The target was small ribosomal subunit protein bS6 from the Microgenomates group.

Target sequence: MIILQLQKMSYNLTLVLKSTLNTEDRKKISQKVKSNFDKAKITQSDWGQKALAYPIKREASGVFINMDIETEERLKSDFEKTLNSDSNILRHLLIRTN

Starting nanobody, numbered sequentially along its chain: QVQLQESGGGLVQAGGSLRLSCAAAGRISGDYVMGWFRQAPGKEREFVGTMYLPIGKTYYADSVKGRFIISRDNAKNTVYLQMNSLKPEDTAVYYCAALRMKRAESPPNAYWGQGTQVTVSS

Predicted structure:
Amino acid sequence: MIILQLQKMSYNLTLVLKSTLNTEDRKKISQKVKSNFDKAKITQSDWGQKALAYPIKREASGVFINMDIETEERLKSDFEKTLNSDSNILRHLLIRTN
Amino acid sequence: QVQLQESGGGLVQAGGSLRLSCAAAGRISGDYVMGWFRQAPGKEREFVGTMYLPIGKTYYADSVKGRFIISRDNAKNTVYLQMNSLKPEDTAVYYCAALRMKRAESPPNAYWGQGTQVTVSS
């Protein structure tokens, strides 16, 4: 009996990466972030490089990546701490969307 | 420091429209994502939609997609929520929020308005 499949959680995650990263490093970072979710449907949108109205760590621009995350697993309690420890991730915003 | 005030709530018949306003006092910069949330009696506050100020992108909850539109007027320092095709289940107090993108040991991540009531009658 599959009673536990009745609840799905949705999140929207925005990442701002260093604009000095090349395309391959950007992909490695996004894949590492996705690896925190075992059984999730993740739709990534690359929003490109944009000037920052407020510089971050001397960066005047950042690369914006948005992820739509649907999962049946609770987020690990240290997930955001892991994002904060990566010096290539200037900022993030995680929103529960359901 | 940001202070937010919502307005434009009221009573409307199902199928009708309302436009909510969120006026900001204080600096709103590209560091903020402006969001709309709502809370019905006896329920937890739920996400409605956001506008990412640095890039102008919007994102909506599935329950309001295609019916609600977030826009802004930079000259008035104001964000709007246009609500169309309203349903009784949209009845709630609507809150505006200025969400700061998070980093380690950052200041508080959100400023909230006091809310505006929207009631949709059947």

All structures and changes in binding were computed predictions, and none was confirmed by measurement.

## Design 1: M101L

M101, in the binder's CDR3, lay against target V16, R91, H92 and L93. With leucine there, the design ranked worse than the starting nanobody, which remained the running best. L101 kept the other contacts but lost V16, and binder A104 lost its backbone hydrogen bond to target N84. The shorter, branched side chain probably could not match methionine's reach.

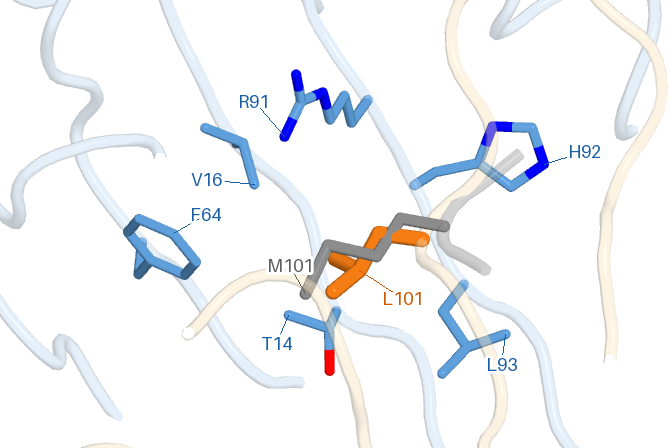
M101L, with the old side chain in gray, the new in orange, and target residues including V16, R91, H92 and L93 in blue. Only one of the repeated predictions is pictured each time, with dashes for its possible hydrogen bonds; only those that persist from model to model count as bonds in the text.

## Design 2: P107Y

Tyrosine replaced CDR3 residue P107, which had no lasting contact with the target. Predicted affinity was essentially unchanged, and the mutation was not kept. Y107 found no partner either, suggesting that this position lay outside the interface.

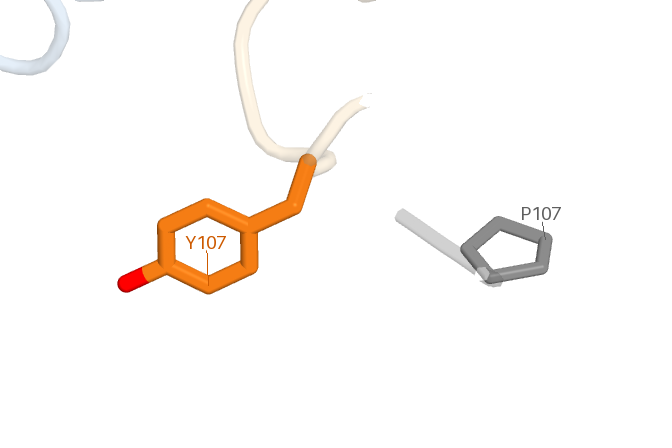
P107Y, with the old binder overlaid on the new pose and no target residue near enough to draw.

## Design 3: V33L + I55N + R103F

V33 in CDR1 had touched target L93, I55 in CDR2 had touched target W47, K50 and F64, and R103 in CDR3 had met target R91. The triple mutant ranked far worse and was discarded. It could not be placed reliably on the target. A polar asparagine may have suited the aromatic W47 and F64 poorly, but no mutation could be singled out.

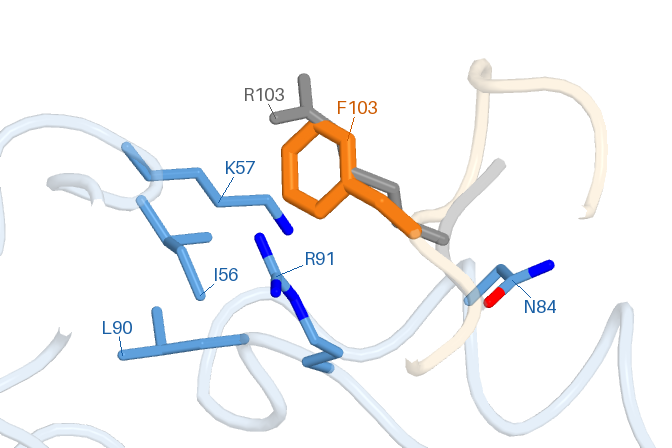
R103F, with target residues including N84, L90 and R91.

## Design 4: S29H

CDR1 residue S29, which only grazed target A53, became histidine. The design ranked about level with the running best and was not adopted. H29 lay against target Y54 and hydrogen-bonded to it, while binder A104 lost both its hydrogen bond and its packing with target N84. Gain and loss may have cancelled.

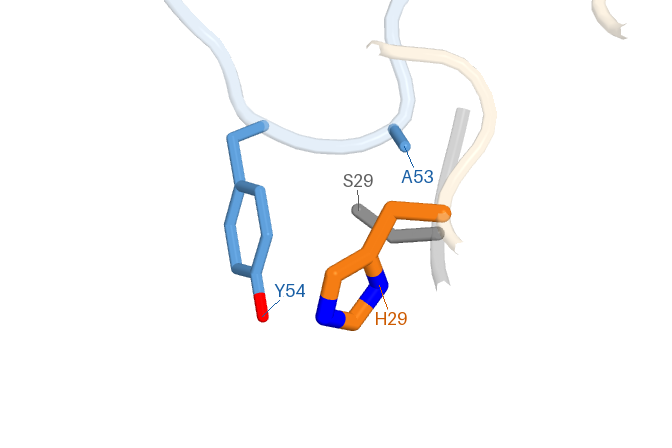
S29H beside target A53 and Y54.

## Design 5: Y52R

In CDR2, Y52 hydrogen-bonded to target N12 and T14 and rested against T14 and W47. With arginine in its place, predicted affinity fell steeply, and tyrosine was retained. No dependable binding mode emerged. A flexible, charged side chain was probably a poor substitute for a ring that supplied both flat packing surface and a hydroxyl to the target's strands.

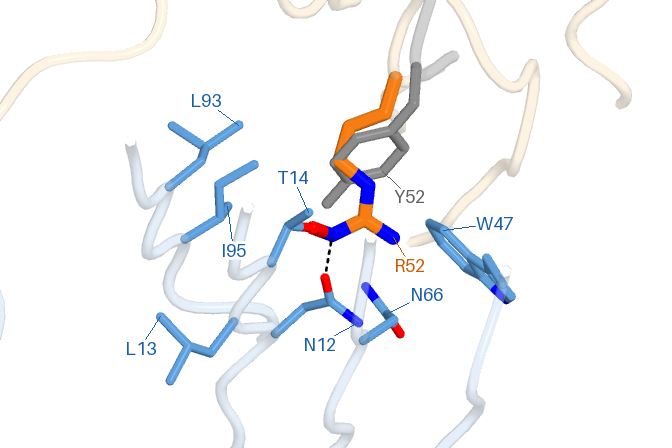
Y52R, with target residues including N12, T14, W47 and L93.

## Design 6: Y59I

Y59 in CDR2 contacted target N12, D68 and T97, with a hydrogen bond to D68. The isoleucine variant was predicted to bind more tightly and became the running best. I59 gave up D68 and T97, kept N12 and reached target W47, while binder Y52 gained contact with target L93. Hydrophobic packing on the strands apparently outweighed the lost hydrogen bond.

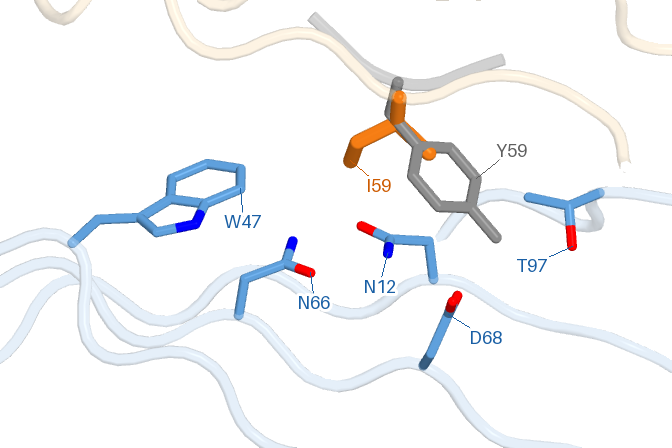
Y59I among target N12, W47, N66, D68 and T97.

## Design 7: A104P

Proline replaced CDR3 residue A104, whose backbone hydrogen-bonded to target N84. The ranking hardly moved, and alanine stayed. Proline, which has no amide hydrogen to donate, made only glancing contact with target N84, I89 and L90. The hydrogen bond therefore seemed to contribute little.

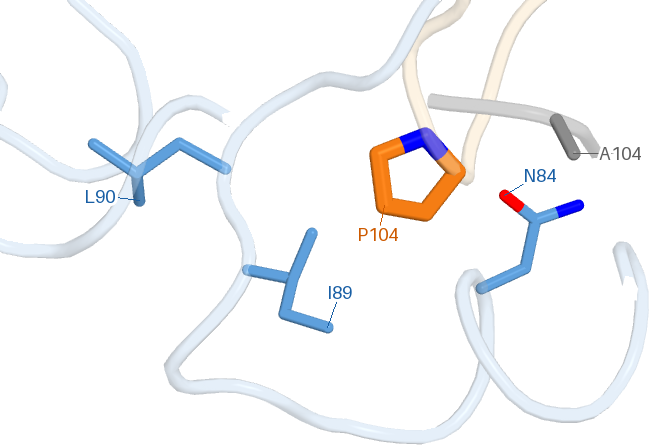
A104P near target N84, I89 and L90, with the old binder overlaid on the new pose.

## Design 8: D31F + K57M + L99T

D31 in CDR1 formed a salt bridge with target R91, K57 in CDR2 lay against target W47, and L99 in CDR3 brushed target L93 and I95. The combined mutant was predicted to bind far more weakly and was dropped. The binder shifted on the target, and although M57 still met W47, neither F31 nor T99 held a contact. Losing the salt bridge was one plausible cause, inseparable here from the other changes.

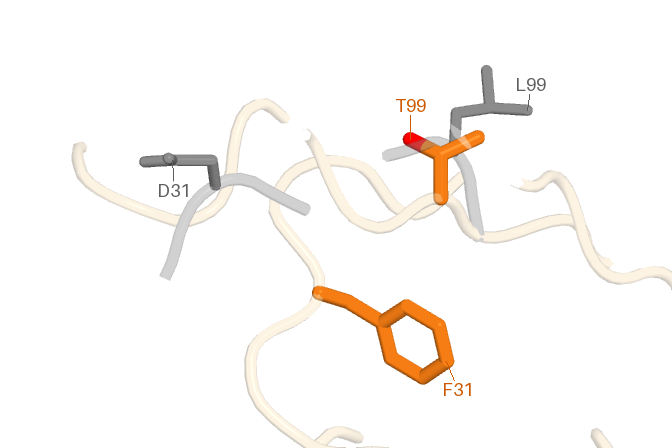
D31F and L99T, with the old binder overlaid on the new pose and no target residue near enough to draw.

## Design 9: P54A

In the running best, CDR2 residue P54 made only light contact with target K50. Alanine raised predicted affinity, and this design, carrying P54A + Y59I, became the running best. A54 lightly touched target K50 and F64, and binder S29 settled against target Y54. Removing the proline ring may have let the loops seat better, since the local contacts alone explained little.

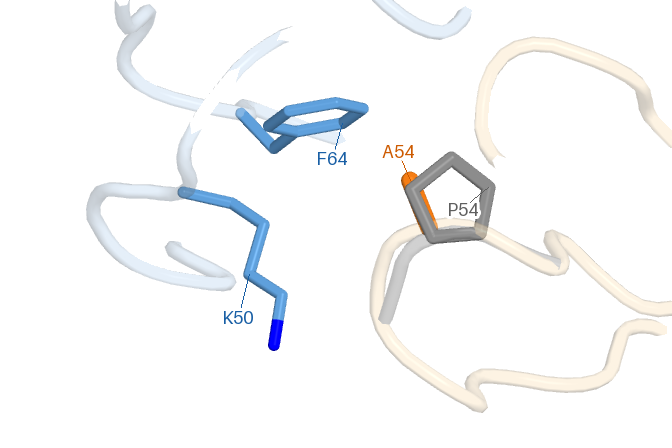
P54A beside target K50 and F64.

## Design 10: P107Y

P107, still without a stable target contact, was again changed to tyrosine, now in the updated running best. Predicted binding stayed about the same, and the design was set aside. As before, the added ring did not engage the target.

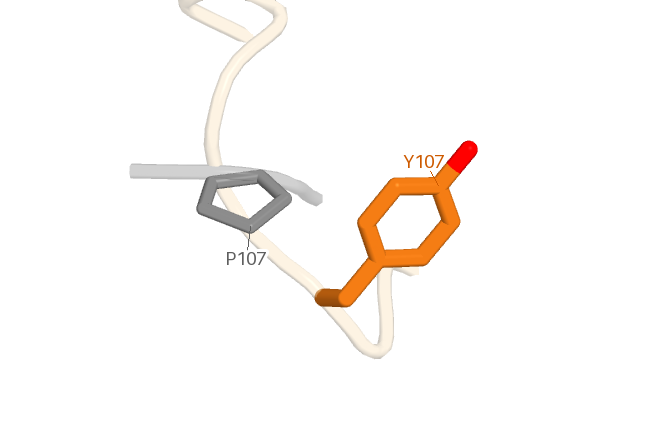
P107Y, with the old binder superposed on the new pose and no target residue within drawing range.

## Design 11: Y52I

Binder Y52 now hydrogen-bonded to target T14 and contacted T14, W47 and L93. Its isoleucine variant ranked worse and was not kept. I52 still touched T14 and W47 but lost the hydrogen bond and L93. Binder M101 also lost target T14 and H92, although binder R103 gained contact with target R91. Together with Y52R, this suggested that neither a polar nor an aliphatic side chain could replace tyrosine's ring and hydroxyl.

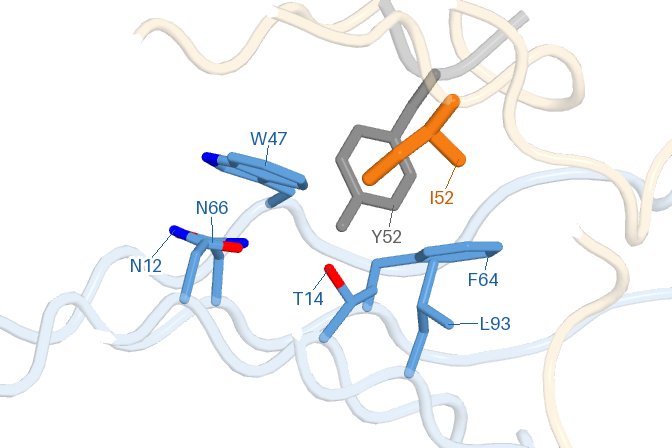
Y52I, with target residues including T14, W47 and L93.

## Design 12: R100E

This mutation reversed the charge of CDR3 residue R100, which skimmed target L93. Predicted affinity showed no clear change, and the running best stood. E100 remained just as peripheral, while binder K102 lost its salt bridge to target E80, which suggested that this bridge was dispensable.

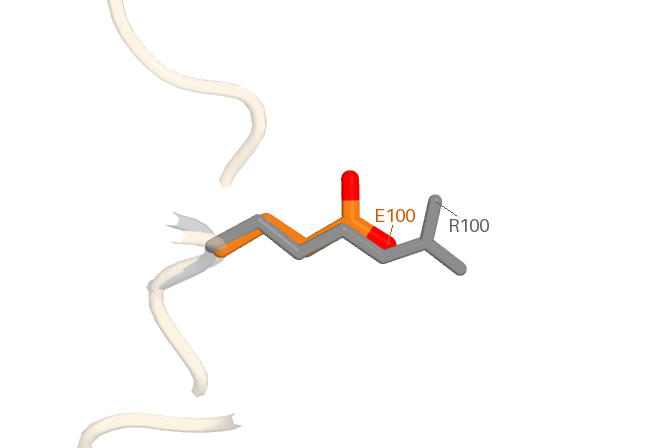
R100E, with no target residue close enough to show.

## Design 13: K57W + I59Y + R103T

Binder K57 and I59 both touched target W47, I59 also met target N12, and binder R103 hydrogen-bonded to the backbone of target I89. Mutating all three made predicted affinity fall sharply, and none was carried forward. W57 contacted target W47 and K50, Y59 traded W47 for its former hydrogen bond to target D68, and T103 had no regular partner. Reversing the favorable Y59I probably contributed, though its share was not isolated.

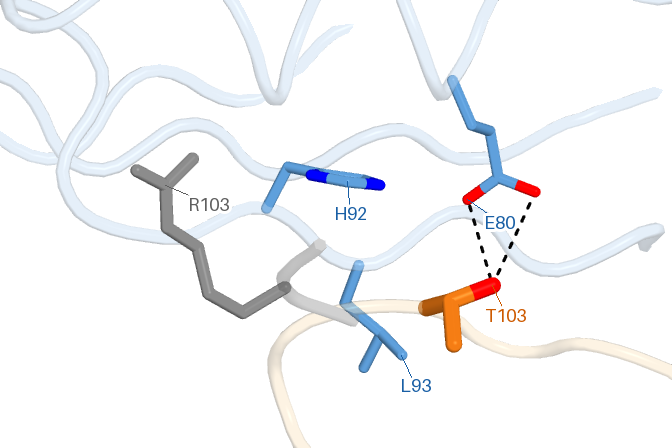
R103T with target E80, H92 and L93, the old binder overlaid on the new pose.

## Design 14: R100E + K102S + P107Y

Within CDR3, R100 skimmed target L93 and P107 had no lasting contact. K102 formed a salt bridge with target E80 and lay against target H92, to which it was hydrogen-bonded backbone to backbone. The combination ranked better and became the running best.

S102 kept both H92 interactions without the salt bridge, consistent with a main-chain pairing that did not need lysine. E100 and Y107 added no contacts. Each had been neutral alone, which pointed to K102S or to a joint effect, but K102S was never tested by itself, and the contacts did not explain the gain.

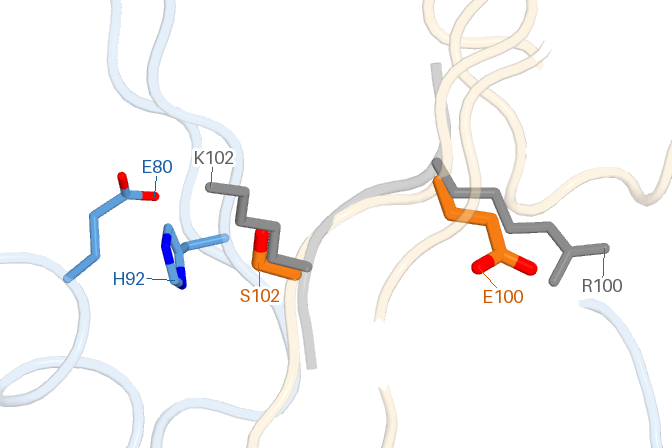
K102S and R100E with target E80 and H92.

## Design 15: S29L + D31L + K57Y

Binder S29 rested on target Y54 and binder K57 on target W47. Binder D31 touched target A53, hydrogen-bonded to its backbone and formed the salt bridge with target R91. The triple mutant was predicted to bind much more weakly and was discarded. L29 scarcely reached Y54, L31 merely lay against R91, and Y57 retained W47. Stripping out the aspartate's polar interactions was a likely cause, though the other mutations may have contributed.

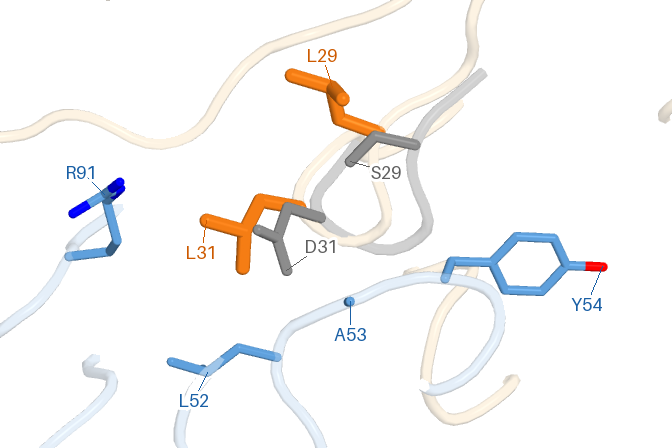
D31L and S29L near target L52, A53, Y54 and R91.

## Design 16: D31P

Binder D31, the partner of target A53 and R91, was next mutated alone. With proline, predicted affinity fell, and aspartate was retained. P31 held no stable contact, binder S29 lost target Y54, and binder A104 lost target N84. This supported a role for the carboxylate beside R91, although proline may also have distorted CDR1.

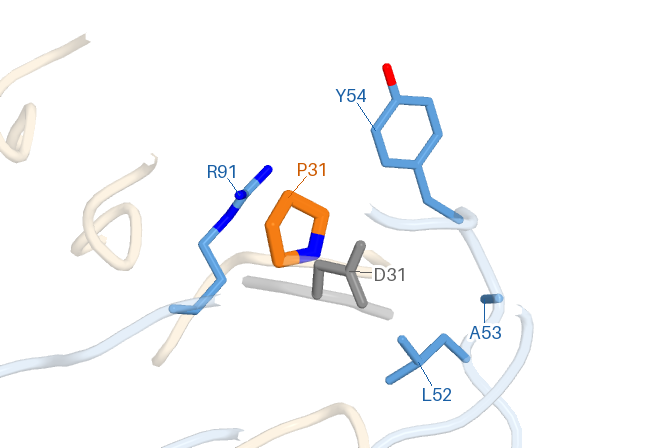
D31P near target L52, A53, Y54 and R91.

## Design 17: S29A + M101T + A104H

Binder S29 touched target Y54, binder M101 spanned target T14, V16, R91, H92 and L93, and binder A104 met target N84. The design ranked far worse, leaving the running best in place. T101 reached only R91, A29 just brushed target A53, and binder D31 lost its hold on A53. H104 stayed against N84 and hydrogen-bonded to its backbone. Given M101L, shortening the methionine was a likely but unisolated cause.

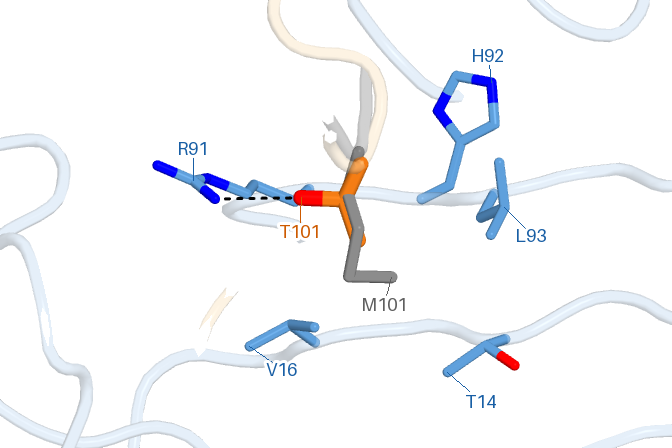
M101T among target T14, V16, R91, H92 and L93.

## Design 18: K57P

Proline replaced CDR2 residue K57, which lay against target W47. The variant was predicted to bind more weakly and was not kept. P57 still touched W47, so the contacts offered no explanation. Proline may have strained the backbone, or lysine's length or charge may have mattered.

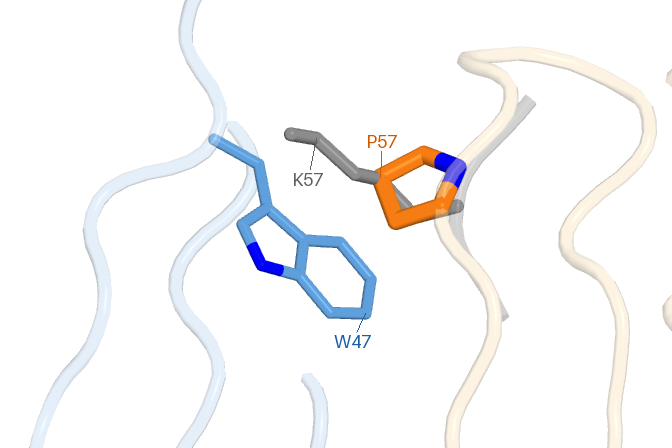
K57P beside target W47.

## Design 19: A54W

CDR2 residue A54, by now seated against target F64, was enlarged to tryptophan. The design ranked worse, and alanine stayed. W54 still contacted F64, but binder Y52 lost target L93. Since alanine also outranked proline, this position probably favored a small residue that left its neighbors undisturbed.

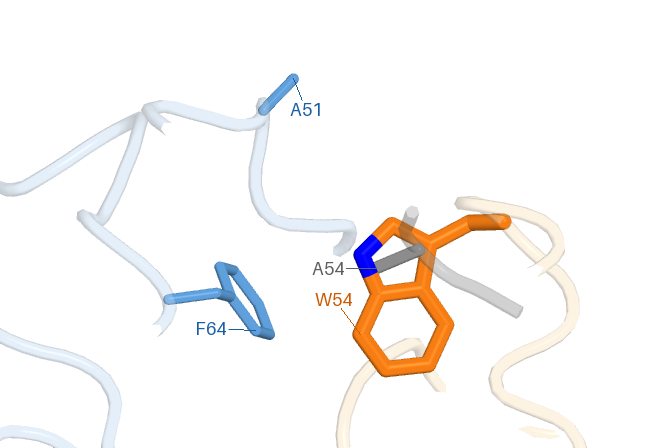
A54W near target A51 and F64.

## The final design and what the predictions favored

Design 14 was the best overall. It carried P54A + Y59I + R100E + K102S + P107Y, had a confidently modelled interface, and was predicted to bind far more tightly than the starting nanobody.

Final sequence: QVQLQESGGGLVQAGGSLRLSCAAAGRISGDYVMGWFRQAPGKEREFVGTMYLAIGKTIYADSVKGRFIISRDNAKNTVYLQMNSLKPEDTAVYYCAALEMSRAESYPNAYWGQGTQVTVSS

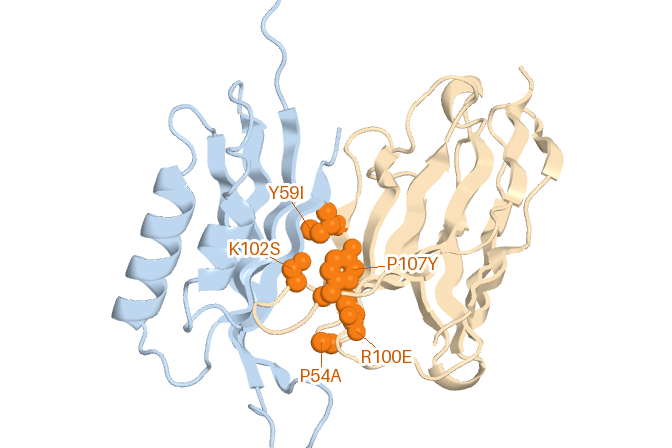
The final complex, with the target in pale blue, the binder in pale orange and side chains that differ from the start as orange spheres.

The predictions favored a binder that covered the target's strands with hydrophobic side chains, supported by a few polar anchors. In CDR2 this meant tyrosine at 52 against target T14, W47 and L93, a small residue at 54, and isoleucine at 59 against target N12 and W47. CDR3 was best served by a long, flexible methionine at 101, with serine sufficient at 102 for backbone pairing with target H92. In CDR1, aspartate at 31 complemented target R91 and the backbone of target A53. Binder V33, F47, I55 and K57 completed the packing, though their preferences were tested little or not at all.

The predictions disfavored replacing binder Y52, shortening M101, removing the charge at 31, or placing bulk at 54 or proline at 57. Single mutations at binder positions 29, 100, 104 and 107 made little difference, and the polar bonds to target D68, E80 and N84 appeared dispensable.